Student: The target is a bacterial phage-related protein, possibly a single domain of it. Its site spans strands, loops and helices, and the binder is an antibody Fv.

Target: MIYPNNIEYKIKFYKDSQTGKSPVLEYIDNLNRKERAKILKYIEFLREHEGYLDEPYSKHIKGKIRELRVDFSKNRFRIFYFIFIEKTIILLHAFLKKTEKTPIQDIKRAEANYCDVLNNAKLYE

Starting binder: VH: QVQLVQSGAEVKKPGASVKVSCKAFGYISRANLIHWVRQAPGQGLEWVGWIMPYNGKTNYAQKFQGRVTMTRDTSISTAYMELSRLRSDDTAVYYCARSRFDLWFLRIWGQGTMVTVSS VL: DIQMTQSPSSVSASVGDRVTIACRASESILIFLNWYQQRPGKAPQLLIYAAYKLESGVPSRFSGSGSGTDFTLTINSLQPEDFATYYCQQDNSYPLTFGGGTKLEIK

Computed backbone of the complex, before any changes:
Amino acid sequence: MIYPNNIEYKIKFYKDSQTGKSPVLEYIDNLNRKERAKILKYIEFLREHEGYLDEPYSKHIKGKIRELRVDFSKNRFRIFYFIFIEKTIILLHAFLKKTEKTPIQDIKRAEANYCDVLNNAKLYE
Amino acid sequence: QVQLVQSGAEVKKPGASVKVSCKAFGYISRANLIHWVRQAPGQGLEWVGWIMPYNGKTNYAQKFQGRVTMTRDTSISTAYMELSRLRSDDTAVYYCARSRFDLWFLRIWGQGTMVTVSS
Amino acid sequence: DIQMTQSPSSVSASVGDRVTIACRASESILIFLNWYQQRPGKAPQLLIYAAYKLESGVPSRFSGSGSGTDFTLTINSLQPEDFATYYCQQDNSYPLTFGGGTKLEIK
Repeated sequence: MIYPNNIEYKIKFYKDSQTGKSPVLEYIDNLNRKERAKILKYIEFLREHEGYLDEPYSKHIKGKIRELRVDFSKNRFRIFYFIFIEKTIILLHAFLKKTEKTPIQDIKRAEANYCDVLNNAKLYE
Repeated sequence: QVQLVQSGAEVKKPGASVKVSCKAFGYISRANLIHWVRQAPGQGLEWVGWIMPYNGKTNYAQKFQGRVTMTRDTSISTAYMELSRLRSDDTAVYYCARSRFDLWFLRIWGQGTMVTVSS
Repeated sequence: DIQMTQSPSSVSASVGDRVTIACRASESILIFLNWYQQRPGKAPQLLIYAAYKLESGVPSRFSGSGSGTDFTLTINSLQPEDFATYYCQQDNSYPLTFGGGTKLEIK
């Protein structure tokens, strides 16, 4: 049995512990209005569903890292995320997917950001 | 609040199968997993695997691969674990427990089901 | 598979004592370490998740610390209800694995 989404879930953007910059937020801010609107809509959809969406909206990548998939026009936007502790979805890395296979460098970037979050866990509580 | 209620104790002979049920009451999310964890008498805890009731996907510990089958019936909010080709060292209390799909701390536990395998 | 080594296997203590229980992972599990209490004849109950987060309703005399491979559960000022068996469990990767348990007994 499936119940409605819980509004207690939060979205947080990874913030680089050294520079203070939020790469996903910066990525979204640099998109055009329509692209940004759709991405924000899908981020909210992810929050409403407690971080779990079926394909094609989301899929597992590696370990605890998942991707949110937002297709707009010919562009395939991808946002890597994970669920931190409880009821917090942390957006780790965003990119435009150019090929069918997820690039290894984007996975490695997300893993590095993931470790940075966990090494600074109390900042995300 | 949320509860997990399991089926009653079972006594089986070696070579038989057993099927234990775990019924959920209260709030249920598509983002939940039902785990099975067993505990032999006087021993510690051993993870058997999980099922995601929303979609029926499963993940089994390799030790049980080929002998365990986990299923669910969403119409009655019930998960099942079936263990086949029972041997005496399968004697244990079998617990179901619930976590999120991505955070596998086990917040809610069933009361346990004793399965005794003896000749 | 990640082996979880728990020590000591048992400890005797008196009401009011401070007790620490250690748990070591065979490889880094970051902060993904949980602690459970099990009273005789009962199901385990979650005490601490994410190495240091107290579960709702758990008394503040319980605390957890550590990251990586070495973790500690501490119980300050033991109460009669704290005499139970304690298990650590990693949830960093599958298969989920538990420590062997620490039985806390009345001295």

Tutor: Numbering runs sequentially along each chain, and binder residues are marked heavy or light. Every structure and every shift in binding here comes from computation, with no measurement to confirm it.

Student: Take heavy I to M at position 28, heavy F to Y at 105 and light I to Y at 31. Heavy I28 touches target M1, heavy F105 grazes target I85 and E86, and light I31 rests on target L118. Should I prioritize this mutant?

Tutor: No, predicted binding falls. Heavy M28 only brushes target I2, heavy Y105 has no stable partner, and light Y31 still meets target L118. Nearby, light F32 loses target L118, and farther off, heavy Y54 loses its hydrogen bond to target D54. No single replacement can be blamed.

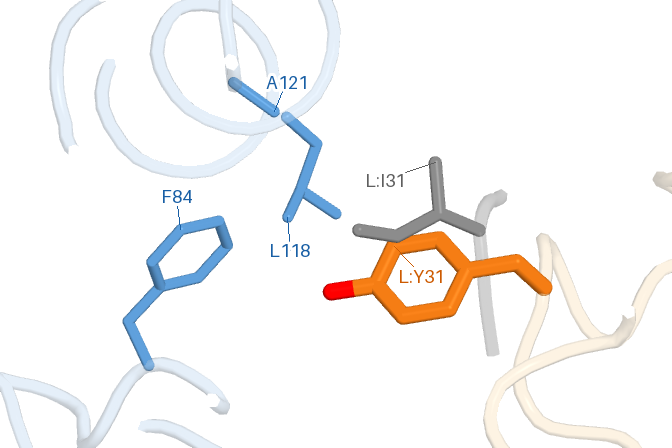
Light I to Y at position 31 beside target F84, L118 and A121, with the old side chain gray, the new one orange and target residues blue. The close-ups each come from a single predicted structure, whose polar contacts are dashed; the discussion ignores those that don't recur across predictions.

Student: Light Y52 lies against target K122 and hydrogen-bonds to E125. Does Y to R at position 52 enhance binding?

Tutor: No, predicted binding is unaltered. Arginine holds neither partner, which suggests these contacts are dispensable.

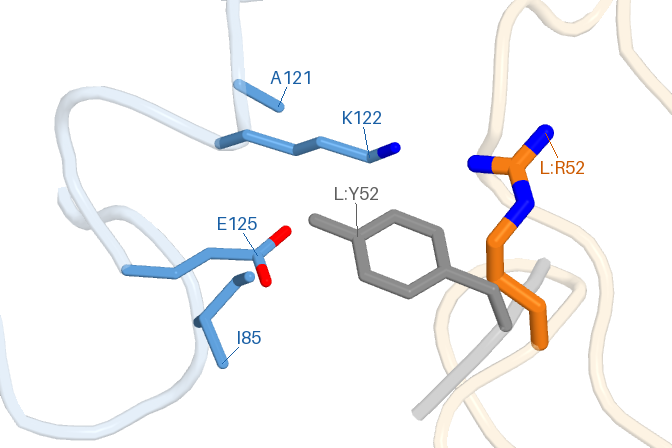
Light Y to R at position 52, near target K122 and E125.

Student: Heavy Y27 touches target Y3 and hydrogen-bonds to E50. Is Y to M at position 27 predicted to improve on the best design so far?

Tutor: No, they are roughly equal. Methionine makes no lasting contact, so the tyrosine probably contributes little.

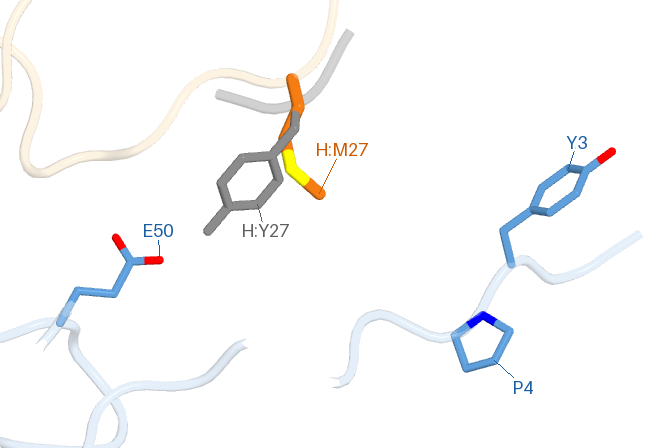
Heavy Y to M at position 27, near target Y3, P4 and E50.

Student: Consider heavy I to T at position 28, A to G at 31 and L to Y at 103. The old residues respectively touch target M1, graze E50 and Y52, and sit against I83 and I85. Is this mutant a priority?

Tutor: Not particularly; computed binding is unchanged. Heavy T28 loses its contact and heavy G31 only skims target Y52. Heavy Y103 adds target K64, F84 and a hydrogen bond to the I83 backbone, while light I31 loses target L118. Gains and losses may cancel.

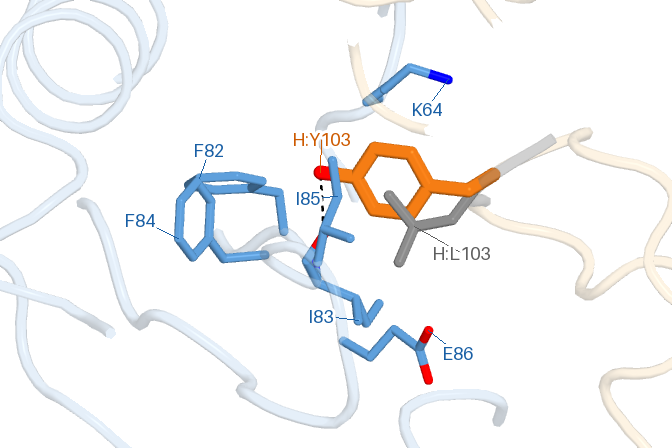
Heavy L to Y at position 103, near target K64, I83, F84 and I85.

Student: Heavy M52 and Y54 contact target Y52, heavy Y54 also bonds to target D54, and heavy R100 touches target I83 and hydrogen-bonds to Y9 and the E50 backbone. Does combining heavy M to N at position 52, Y to V at 54 and R to Y at 100 enhance binding?

Tutor: No, it reduces predicted binding. Heavy N52 and V54 largely let go, and heavy N55 loses its bond to target Y52. Heavy Y100 keeps target E50 and I83 but not Y9. Uncovering the target Y52 ring is a plausible cause, though the replacements can't be separated.

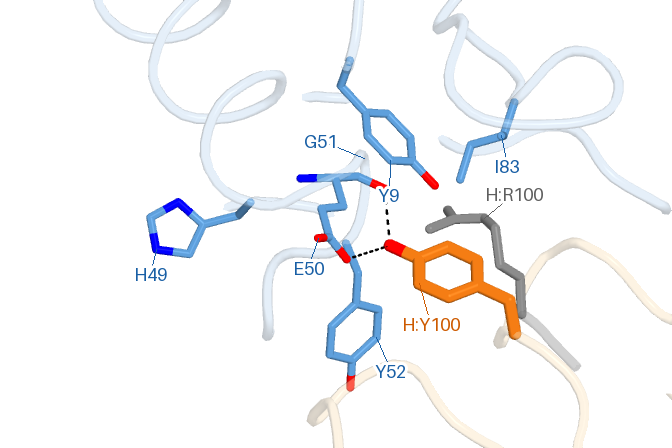
Heavy R to Y at position 100, near target Y9, E50 and I83.

Student: Heavy D102, in CDR-H3, touches target I83 and bonds through its backbone to target K64. Should I prioritize D to K at position 102?

Tutor: Yes, predicted binding rises, making this the best design so far. Lysine keeps those contacts, lies along target K64 and R66, and hydrogen-bonds to H60 and the G63 backbone. Among these positive neighbors, its reach is a likelier explanation than charge attraction.

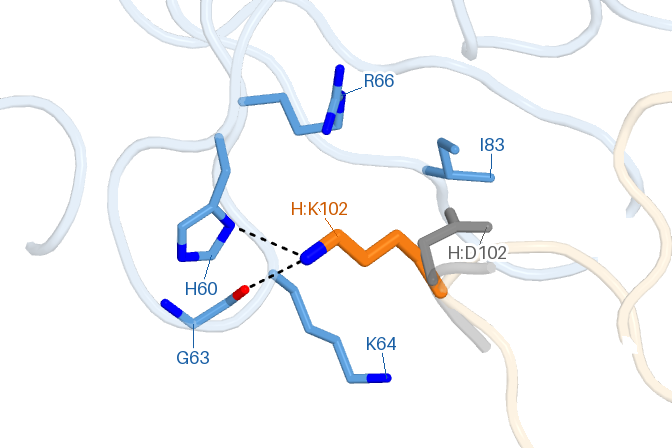
Heavy D to K at position 102, near target H60, G63, K64 and R66.

Student: With that lysine carried forward, heavy Y27 rests on target P4. Does Y to W at position 27 enhance binding?

Tutor: No, modelled binding stays level. Tryptophan meets the same proline, and its larger ring apparently adds nothing.

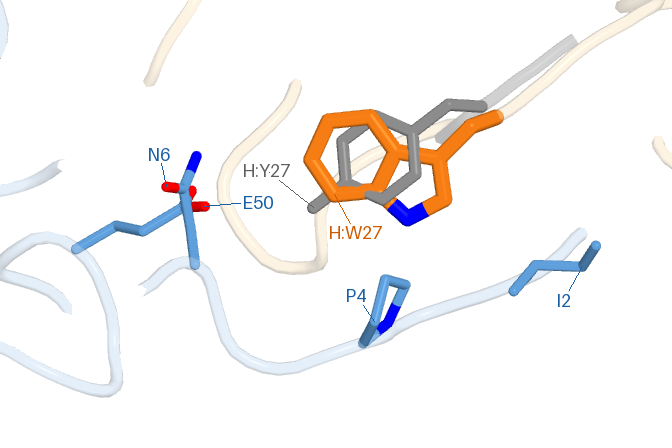
Heavy Y to W at position 27, near target I2, P4 and E50.

Student: Light F32, in CDR-L1, nestles against target K64, Y114 and L118. Is F to W at position 32 a predicted improvement?

Tutor: Yes, and it is kept. Tryptophan contacts target K64, F84 and L118 and hydrogen-bonds to Y114, while light D91 gains a salt bridge to target K64. The indole probably suits this spot between strand and helix by offering both a broader surface and an NH donor.

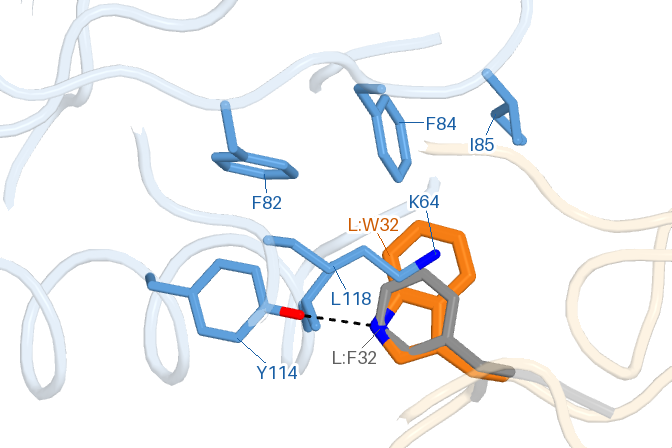
Light F to W at position 32, near target K64, F84, Y114 and L118.

Student: What about heavy G to I at position 26, heavy L to F at 106 and light I to V at 29? None of the old residues holds a target contact. Should I prioritize this mutant?

Tutor: Yes, computed binding rises, and all three join the best design so far. The new residues don't engage the target either, so contacts don't explain it. An effect on loop shape is possible, but no one replacement can be credited.

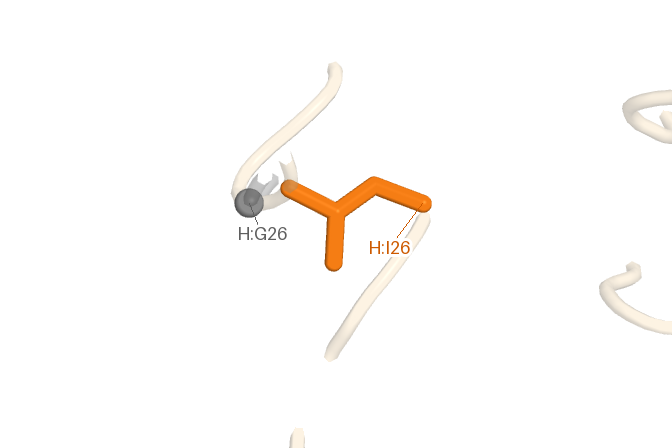
Heavy G to I at position 26, with no target residue close enough to draw.

Student: Heavy R30 leans on target H49 and hydrogen-bonds to it. Does R to K at position 30 enhance binding?

Tutor: No, predicted binding is unaltered. Lysine gives up target H49, and heavy Y54 loses its bond to target D54, so neither link seems essential.

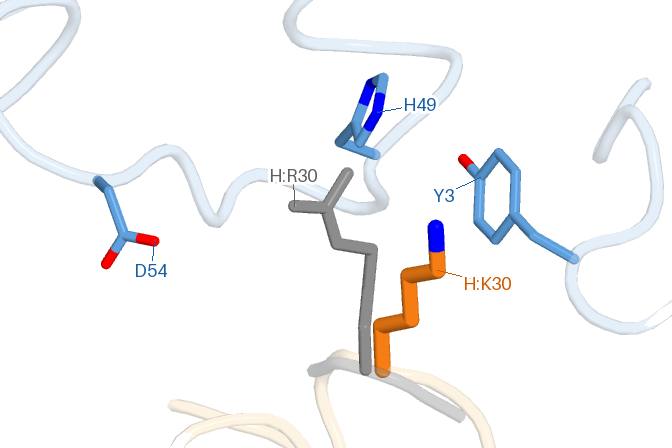
Heavy R to K at position 30, near target Y3, H49 and D54.

Student: Heavy N55 hydrogen-bonds to target Y52. Is N to Q at position 55 expected to beat the best design so far?

Tutor: No, they come out about even. The longer amide trades that bond for packing against the same tyrosine, which may compensate.

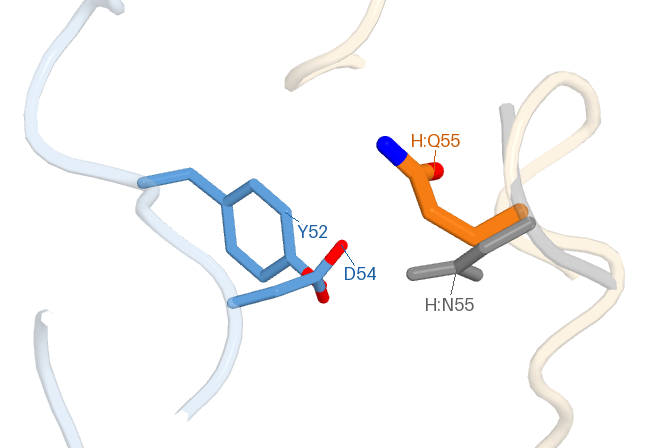
Heavy N to Q at position 55, near target Y52 and D54.

Student: Heavy M52 also touches target Y52. Should I prioritize M to W at position 52?

Tutor: There's no particular reason to; predicted binding is unchanged. Tryptophan still covers that tyrosine, although heavy N55 loses its bond there. Either bulky side chain seems to serve.

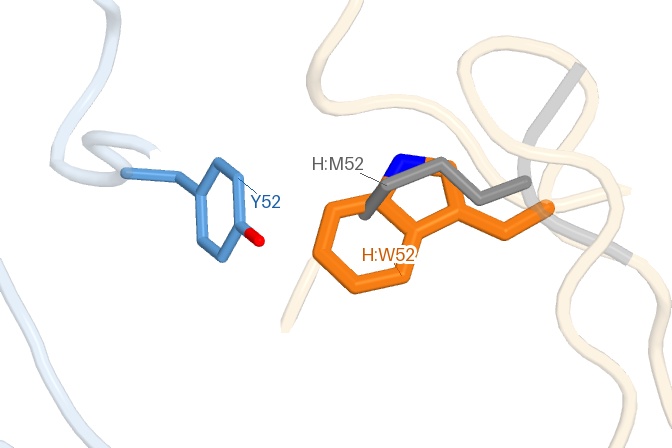
Heavy M to W at position 52, beside target Y52.

Student: Heavy F101 sits against target Y52, R66 and I83. Does F to I at position 101 enhance binding?

Tutor: No, computed binding holds steady. Isoleucine keeps only target Y52, but heavy R100 regains hydrogen bonds to target Y9 and the E50 backbone and leaves the like-charged K87, perhaps offsetting the loss.

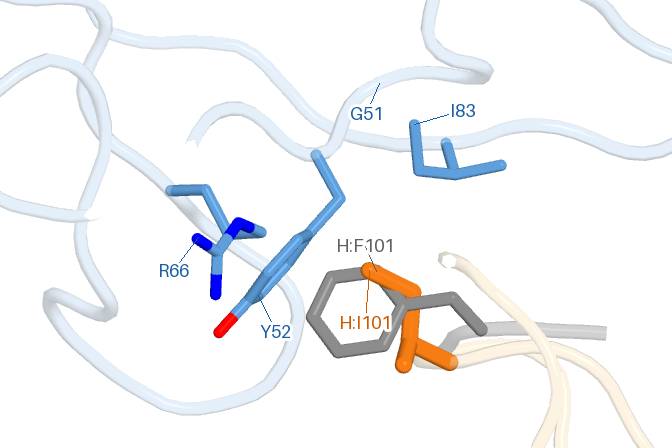
Heavy F to I at position 101, near target Y52, R66 and I83.

Student: Suppose that same replacement comes with heavy K to D at position 102 and light D to H at 91. Heavy K102 bonds to target H60, G63 and K64, and light D91 forms a salt bridge with target K64. Is that a predicted improvement?

Tutor: No, it is roughly equal. Heavy I101 again keeps only target Y52. Heavy D102 loses target H60 and G63 but forms a salt bridge with R66, and light H91 hydrogen-bonds to target K64. Lysine's earlier advantage may therefore depend on its surroundings.

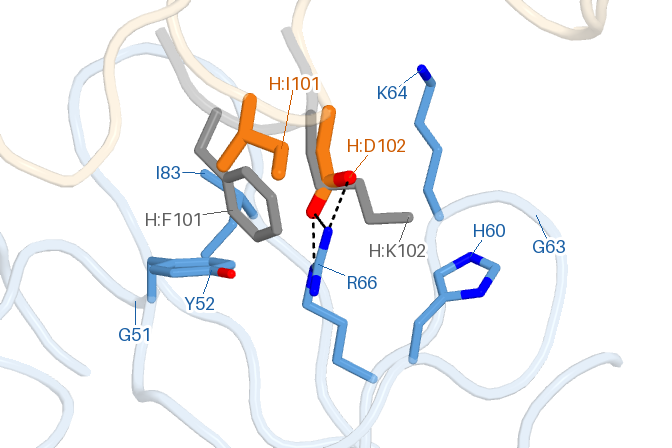
Heavy K to D at position 102 and F to I at 101, near target Y52, H60, K64 and R66.

Student: Heavy Y27 now contacts target I2 and P4. Should I prioritize Y to M at position 27 in this setting?

Tutor: Not especially; predicted binding is unchanged. Methionine reaches both partners, so a ring appears unnecessary.

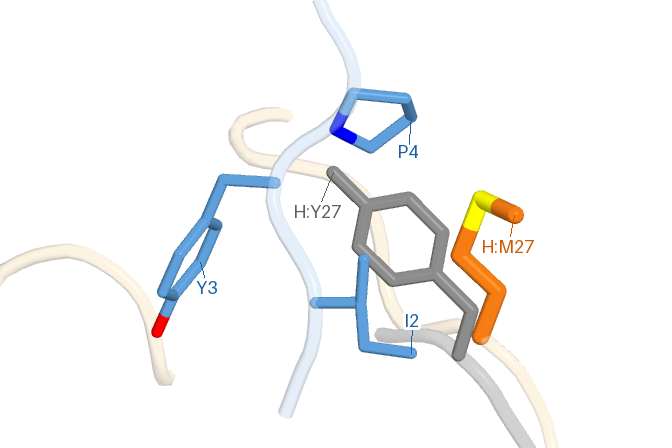
Heavy Y to M at position 27, near target I2, Y3 and P4.

Student: Which design is best overall?

Tutor: The one with heavy I26, K102 and F106 and light V29 and W32. It is predicted to bind far better than the start, with a confidently modelled interface.

Its sequence is: VH: QVQLVQSGAEVKKPGASVKVSCKAFIYISRANLIHWVRQAPGQGLEWVGWIMPYNGKTNYAQKFQGRVTMTRDTSISTAYMELSRLRSDDTAVYYCARSRFKLWFFRIWGQGTMVTVSS VL: DIQMTQSPSSVSASVGDRVTIACRASESVLIWLNWYQQRPGKAPQLLIYAAYKLESGVPSRFSGSGSGTDFTLTINSLQPEDFATYYCQQDNSYPLTFGGGTKLEIK

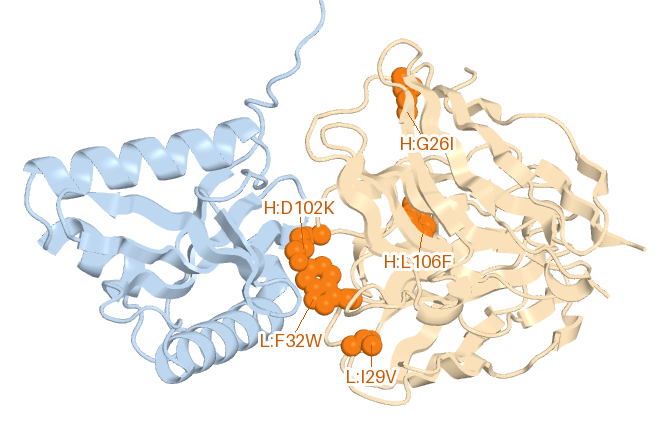
The whole final complex, with the target pale blue, the binder pale orange and side chains that differ from the start as orange spheres.

Student: What does this target want from a binder?

Tutor: The predictions favor CDR-H3 lying against the target's strands, with a hydrophobic residue at heavy 101 and leucine or tyrosine at heavy 103 over target I83 to I85. At heavy 102 they favor a lysine reaching target H60 and G63, though aspartate does as well alongside heavy I101 and light H91. They prefer tryptophan at light 32, between target F84 and Y114, with a polar partner for target K64 at light 91.

Keep heavy I26, heavy F106 and light V29 as a set. Heavy 27, 30 and 55 and light 52 tolerate the replacements tried, without predicted gain. Keep bulky side chains around target Y52: avoid shrinking heavy 52 and 54 while swapping heavy R100 for tyrosine. Also avoid combining heavy M28, heavy Y105 and light Y31.